# Designing a minibinder against an alphaproteobacterial DNA helicase

Target, a DNA helicase from Alphaproteobacteria: MKLSAPINRLKRNARLLARDKNIPLHAALDRVARNEGFSSWSLLSAHAAQSRPAAGLFTRLQNGDVLLLGARPGQGKTLRGLELLVDAERKDRQAVFFTLDYSEEETRTHLEKLADTGVCAEGNLEIVASDDISAAFVMQHLAKSAAGTVAVIDYLQILDQQRTKPALAEQLTALSGFAREKGIVLVFLSQIDRSFDARTKALPDIKDIRLPNPVDLKLFTKACFIHGKASSFVALQ

Starting binder: MKSKMEKLFLEELEDLYDEEIIKVLFGLMEKNKAALKAYAGEDATDGQLIAAFIIYLFSAMDEIGEEAFEEKLNR

All structures and binding effects here are model predictions, and experiments might show otherwise.

## 1. What does mutating isoleucine 54 to glutamate do?

Ile54, on the binder's third helix, rests against target Phe225. The predicted effect is strongly negative, so the starting design remains the incumbent, or best so far. The variant cannot be placed reliably, probably because burying a carboxylate against a nonpolar ring is costly.

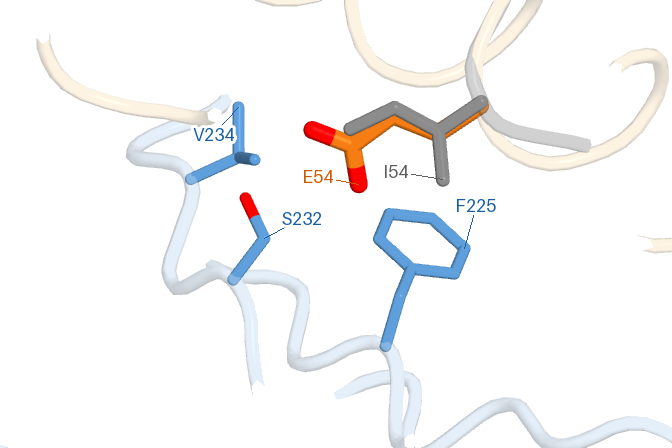
Isoleucine 54 (gray) to glutamate (orange), overlaid on the earlier pose, with target Phe225, Ser232 and Val234 in blue. Throughout, dashed lines are the polar contacts of just the one model drawn; the description keeps to bonds found in a majority of the models.

## 2. How does glutamine 48 to leucine fare?

Binder Gln48, in helix 3, touches target Lys218 and Leu236, hydrogen bonding to the latter's backbone. The mutation is expected to reduce affinity and is dropped. No dependable binding mode emerges, perhaps because leucine's side chain cannot make that bond.

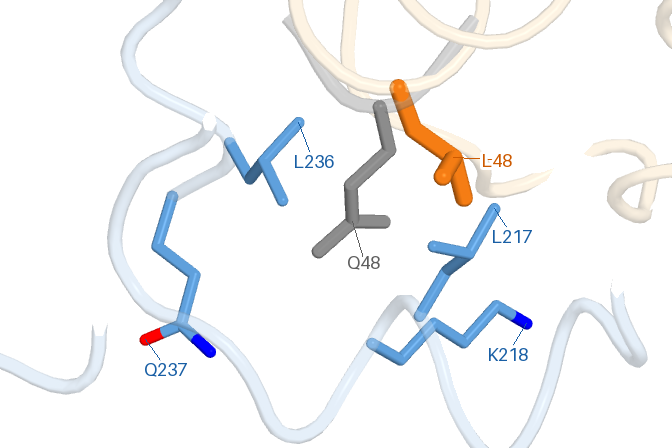
Glutamine 48 to leucine, beside target Lys218 and Leu236.

## 3. What about glutamate 14 to serine?

Binder Glu14, in helix 1, only grazes target Lys11. The predicted effect is positive, and this variant becomes the incumbent. Ser14 makes no lasting target contact, so the contacts leave the gain unexplained.

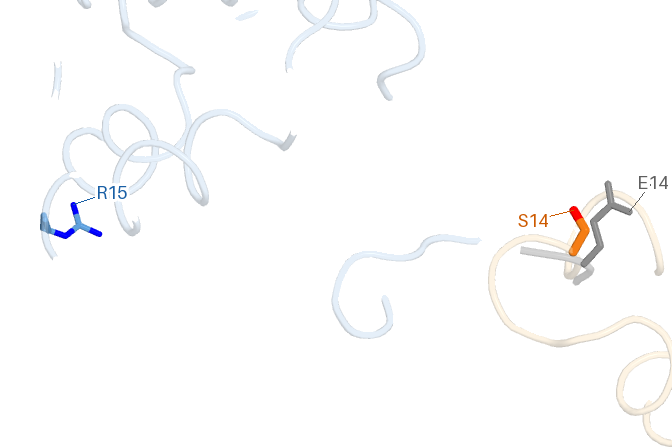
Glutamate 14 to serine, with target Arg15.

## 4. What follows from glycine 47 to glutamine?

Binder Gly47, in helix 3, skims target Val234, Ala235 and Leu236. This step has a negative predicted effect, so glycine stays. Gln47 meets target Ala235, and contacts appear elsewhere, but binder Thr45 and Gln48 lose their hydrogen bonds to the target's Leu236 backbone. The added bulk probably prevents a close approach.

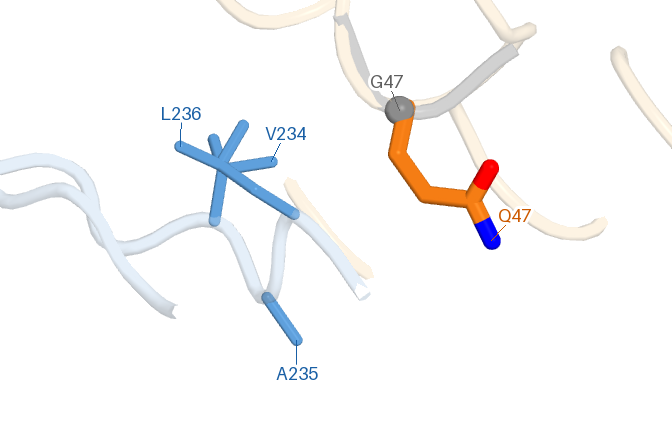
Glycine 47 to glutamine, overlaid on the new pose by target Val234, Ala235 and Leu236.

## 5. How does phenylalanine 58 to asparagine compare?

Binder Phe58, in helix 3, nestles among target Ala71, Arg72, Ile192, Phe225, Ile226 and His227. Asparagine is expected to reduce affinity greatly and is rejected. The complex becomes uncertain, suggesting that a small polar amide cannot fill this largely nonpolar pocket.

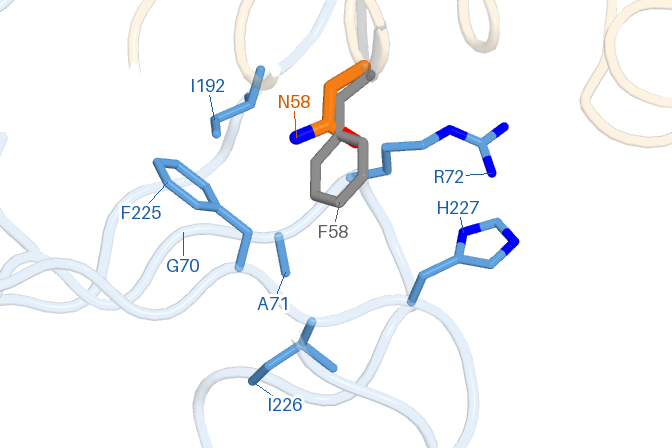
Phenylalanine 58 to asparagine, overlaid on the earlier pose among target Arg72, Ile192, Phe225 and His227.

## 6. What if aspartate 15 to asparagine accompanies tyrosine 56 to alanine?

Binder Asp15, in helix 1, brushes target Ala230 and Ser231, while binder Tyr56, in helix 3, lies against target Ile206 and Ile209. The predicted effect is roughly neutral, and neither mutation is kept.

Asn15 hydrogen bonds to the target's Ser231 backbone, Ala56 scarcely reaches target Ile209 and Leu211, and binder helix 2 gains contacts with target Ile206 and Lys207. Gains may offset losses, or both may matter little.

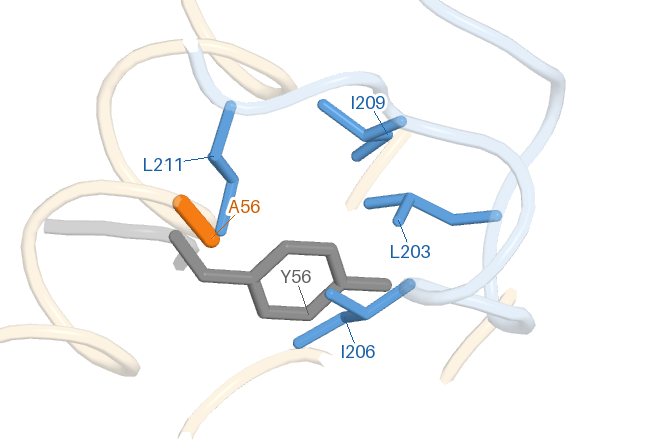
Tyrosine 56 to alanine, near target Leu203, Ile206, Ile209 and Leu211.

## 7. What does tyrosine 56 to alanine do alone?

This step removes only the ring touching target Ile206 and Ile209. Expected affinity is about unchanged, and the incumbent stands. Ala56 again just skims target Ile209 and Leu211, so the ring seems dispensable in this design, and Asn15 apparently added little.

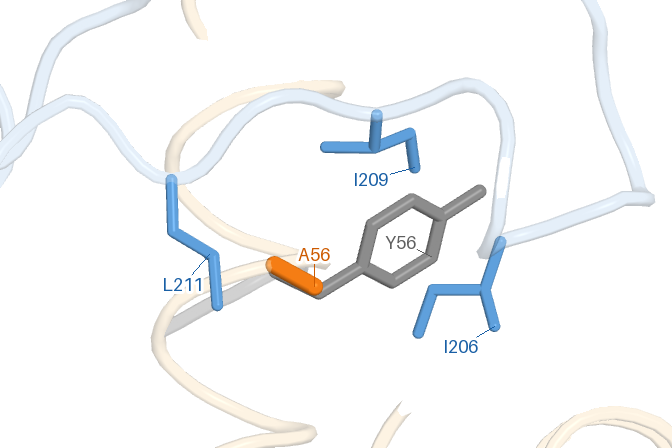
Tyrosine 56 to alanine, overlaid on the new pose by target Ile206, Ile209 and Leu211.

## 8. What comes of isoleucine 21 to glutamine?

Binder Ile21, in helix 2, has no consistent target partner. The mutation is expected to enhance affinity and joins Ser14 in the incumbent. Gln21 lightly touches target Arg15, while binder Asp15 now meets target Ala230 and hydrogen bonds to the neighboring Ser231 backbone. An amide may suit the arginine's surroundings better and help helix 1 settle.

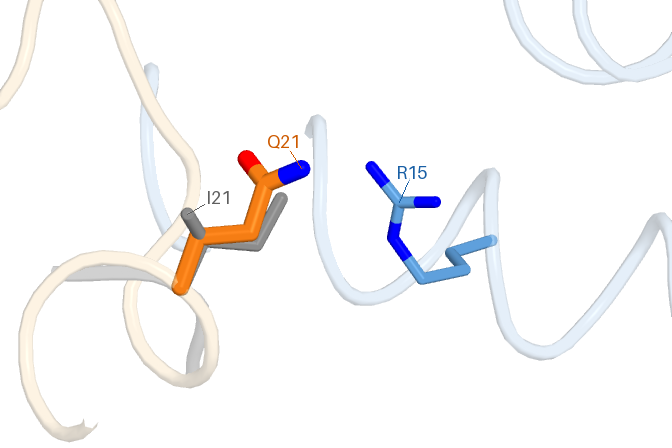
Isoleucine 21 to glutamine, overlaid on the new pose near target Arg15.

## 9. How do isoleucine 55 to leucine and tyrosine 56 to phenylalanine fare together?

In binder helix 3, Ile55 contacts target Ile192 and Phe225, and its neighbor Tyr56 now touches target Pro204 and Ile209. The predicted effect is strongly negative, and both mutations are discarded. No reliable pose is found. Altered branching, the missing hydroxyl or both could be responsible.

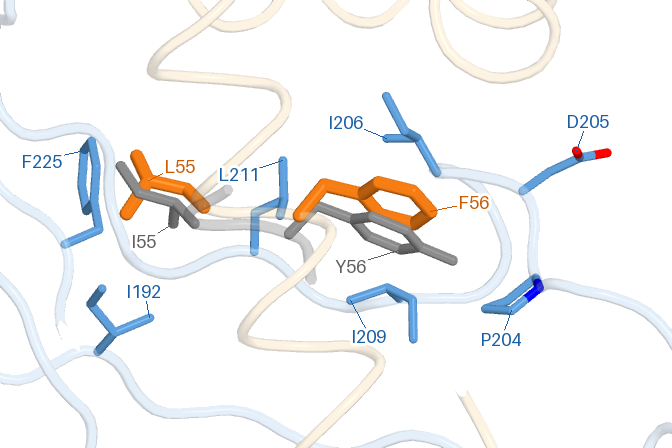
Isoleucine 55 to leucine and tyrosine 56 to phenylalanine, with target Ile192, Pro204, Ile209 and Phe225.

## 10. What about glutamate 19 to tyrosine?

Binder Glu19, in helix 2, holds no stable target contact in the incumbent. Tyrosine is expected to reduce affinity sharply, so glutamate stays. Tyr19 leans on target Arg19, while binder Asp15 loses its hold on target Ala230 and Ser231. The ring may shift the binder, and an acid may better suit this arginine-rich target helix.

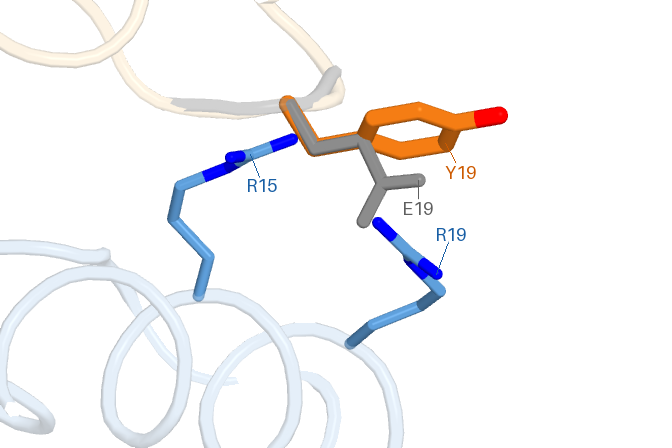
Glutamate 19 to tyrosine, overlaid on the new pose by target Arg15 and Arg19.

## 11. What does tyrosine 56 to alanine do in the current incumbent?

With Gln21 in the binder, Tyr56 rests on target Pro204 and Ile209. This time the predicted effect is strongly negative, and tyrosine is retained. Ala56 hardly reaches target Ile209 and Leu211, and binder Asp15 lets go of target Ala230 and Ser231. The contrast with step 7 suggests that the fit adopted with Gln21 depends on bulk at position 56.

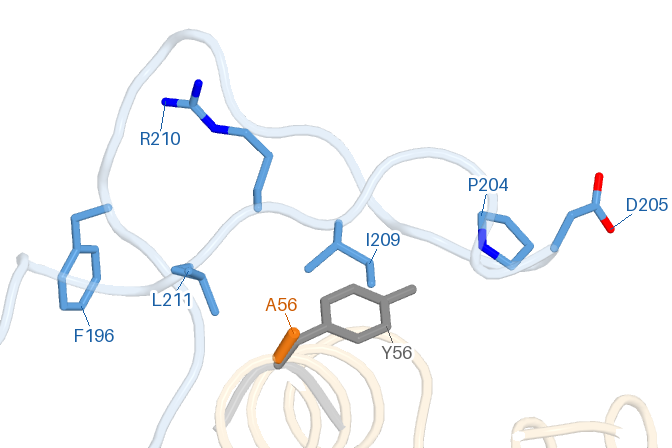
Tyrosine 56 to alanine, beside target Pro204, Ile209 and Leu211.

## 12. What happens with glutamate 12 to threonine plus aspartate 62 to glutamate?

Binder Glu12, in helix 1, touches target Val234 and bonds through its backbone to target Ser232. Binder Asp62, in helix 3, forms a salt bridge with target Arg72, touches target Asp193 and hydrogen bonds to the adjacent Arg194 backbone. The pair is expected to enhance affinity, and both are carried forward.

Thr12 only brushes the target. Glu62 keeps the salt bridge and lies along target Pro73, Asp193 and Arg194, while binder Leu16 gains target His227. Glutamate's longer reach may outweigh repulsion from Asp193, but neither mutation can be credited alone.

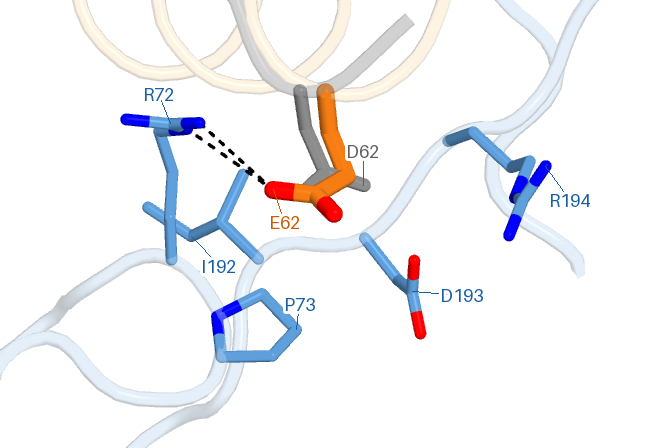
Aspartate 62 to glutamate, among target Arg72, Pro73, Asp193 and Arg194.

## 13. How does aspartate 43 to tyrosine combine with alanine 52 to leucine?

Asp43, in a binder loop, forms a salt bridge with target Lys218, and binder Ala52, in helix 3, grazes target Leu217. Predicted affinity hardly moves, leaving the incumbent in place. Tyr43 finds no regular partner, Leu52 skims target Leu211 and Leu217, and binder Gln48 meets target Lys218. The salt bridge may be minor, or its loss compensated.

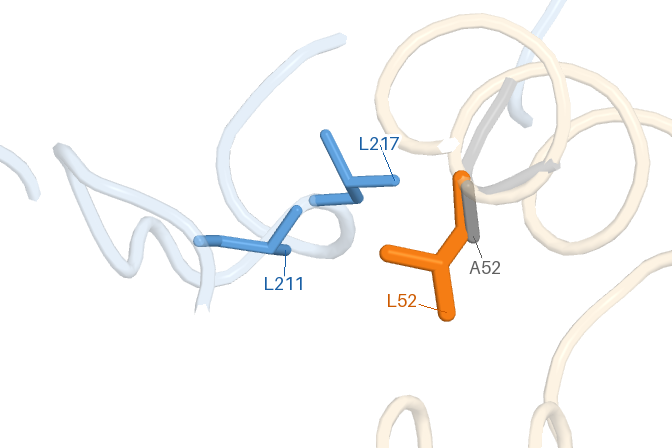
Alanine 52 to leucine, near target Leu211 and Leu217.

## 14. What does glutamate 62 to tyrosine do?

Binder Glu62 pairs with target Arg72 and contacts target Pro73, Asp193 and Arg194. The predicted effect is negative, so glutamate remains. Tyr62 touches the same residues without the salt bridge. Binder Ser59 also loses its hydrogen bonds to the target backbone at Asp193 and Ser195, and binder Glu63 leaves target Arg194. Lost charge and extra bulk probably both contribute.

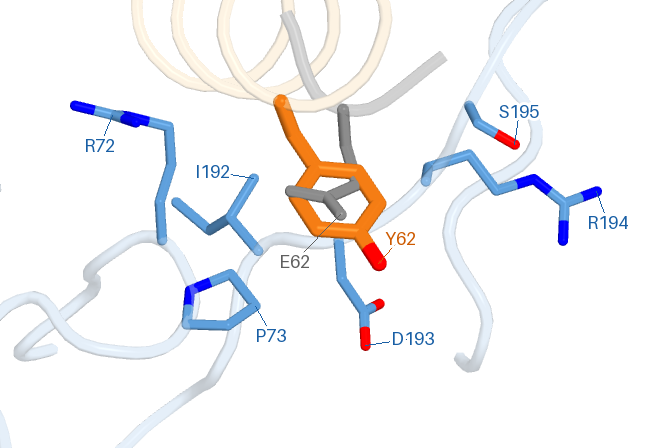
Glutamate 62 to tyrosine, with target Arg72, Asp193, Arg194 and Ser195.

## 15. What about tyrosine 56 to leucine with isoleucine 64 to valine?

In helix 3, binder Tyr56 rests on target Ile209, and binder Ile64 just reaches target Ala202. The predicted effect is about neutral, and neither mutation is adopted. Leu56 contacts target Ile209 and Leu211, Val64 settles against target Ala202, and binder helix 2 gains target Leu203 and Ile209. Leucine may provide enough nonpolar bulk, at least alongside Val64.

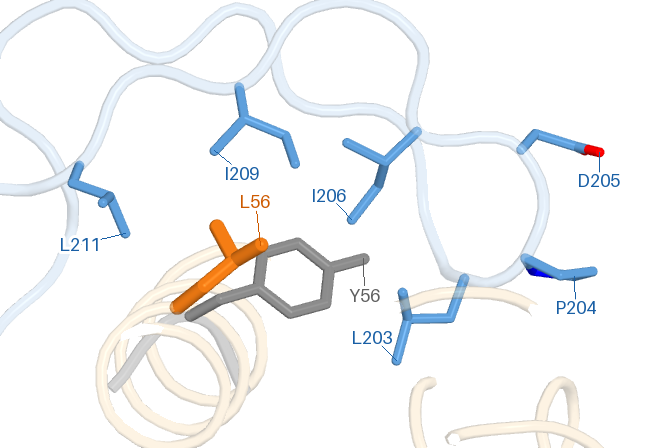
Tyrosine 56 to leucine, beside target Pro204, Ile209 and Leu211.

## Which design comes out best?

The incumbent from step 12 does, with a strongly positive predicted effect relative to the start. It carries glutamate 12 to threonine, glutamate 14 to serine, isoleucine 21 to glutamine and aspartate 62 to glutamate.

Its sequence: MKSKMEKLFLETLSDLYDEEQIKVLFGLMEKNKAALKAYAGEDATDGQLIAAFIIYLFSAMEEIGEEAFEEKLNR

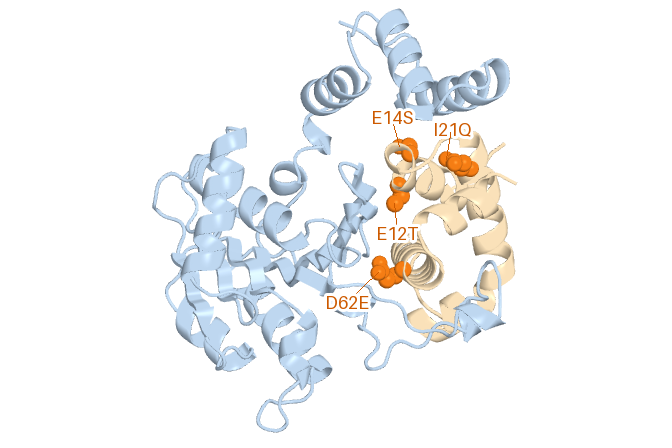
The final complex, with the target pale blue, the binder pale orange and side chains that differ from the start as orange spheres.

## What does this target want from a binder?

The predictions favor a nonpolar face on binder helix 3, with Ile54, Ile55 and aromatic Phe58 covering the patch around target Phe225 and Ile192. Once the binder has Gln21, they also favor a large side chain at position 56, facing target Ile209.

Around this core, they favor binder Gln48 bonding to the target's Leu236 backbone, glycine at binder position 47, and Glu62 (tested with Thr12) pairing with target Arg72. Binder Ser14, Glu19 and Gln21 suit the edge, where Glu19 forms a salt bridge with target Arg9 in the final model.

They disfavor charged or small polar residues in the core, added bulk at binder position 47, leucine at 48, tyrosine at 19 or 62, and the seemingly conservative pairing of Leu55 with Phe56.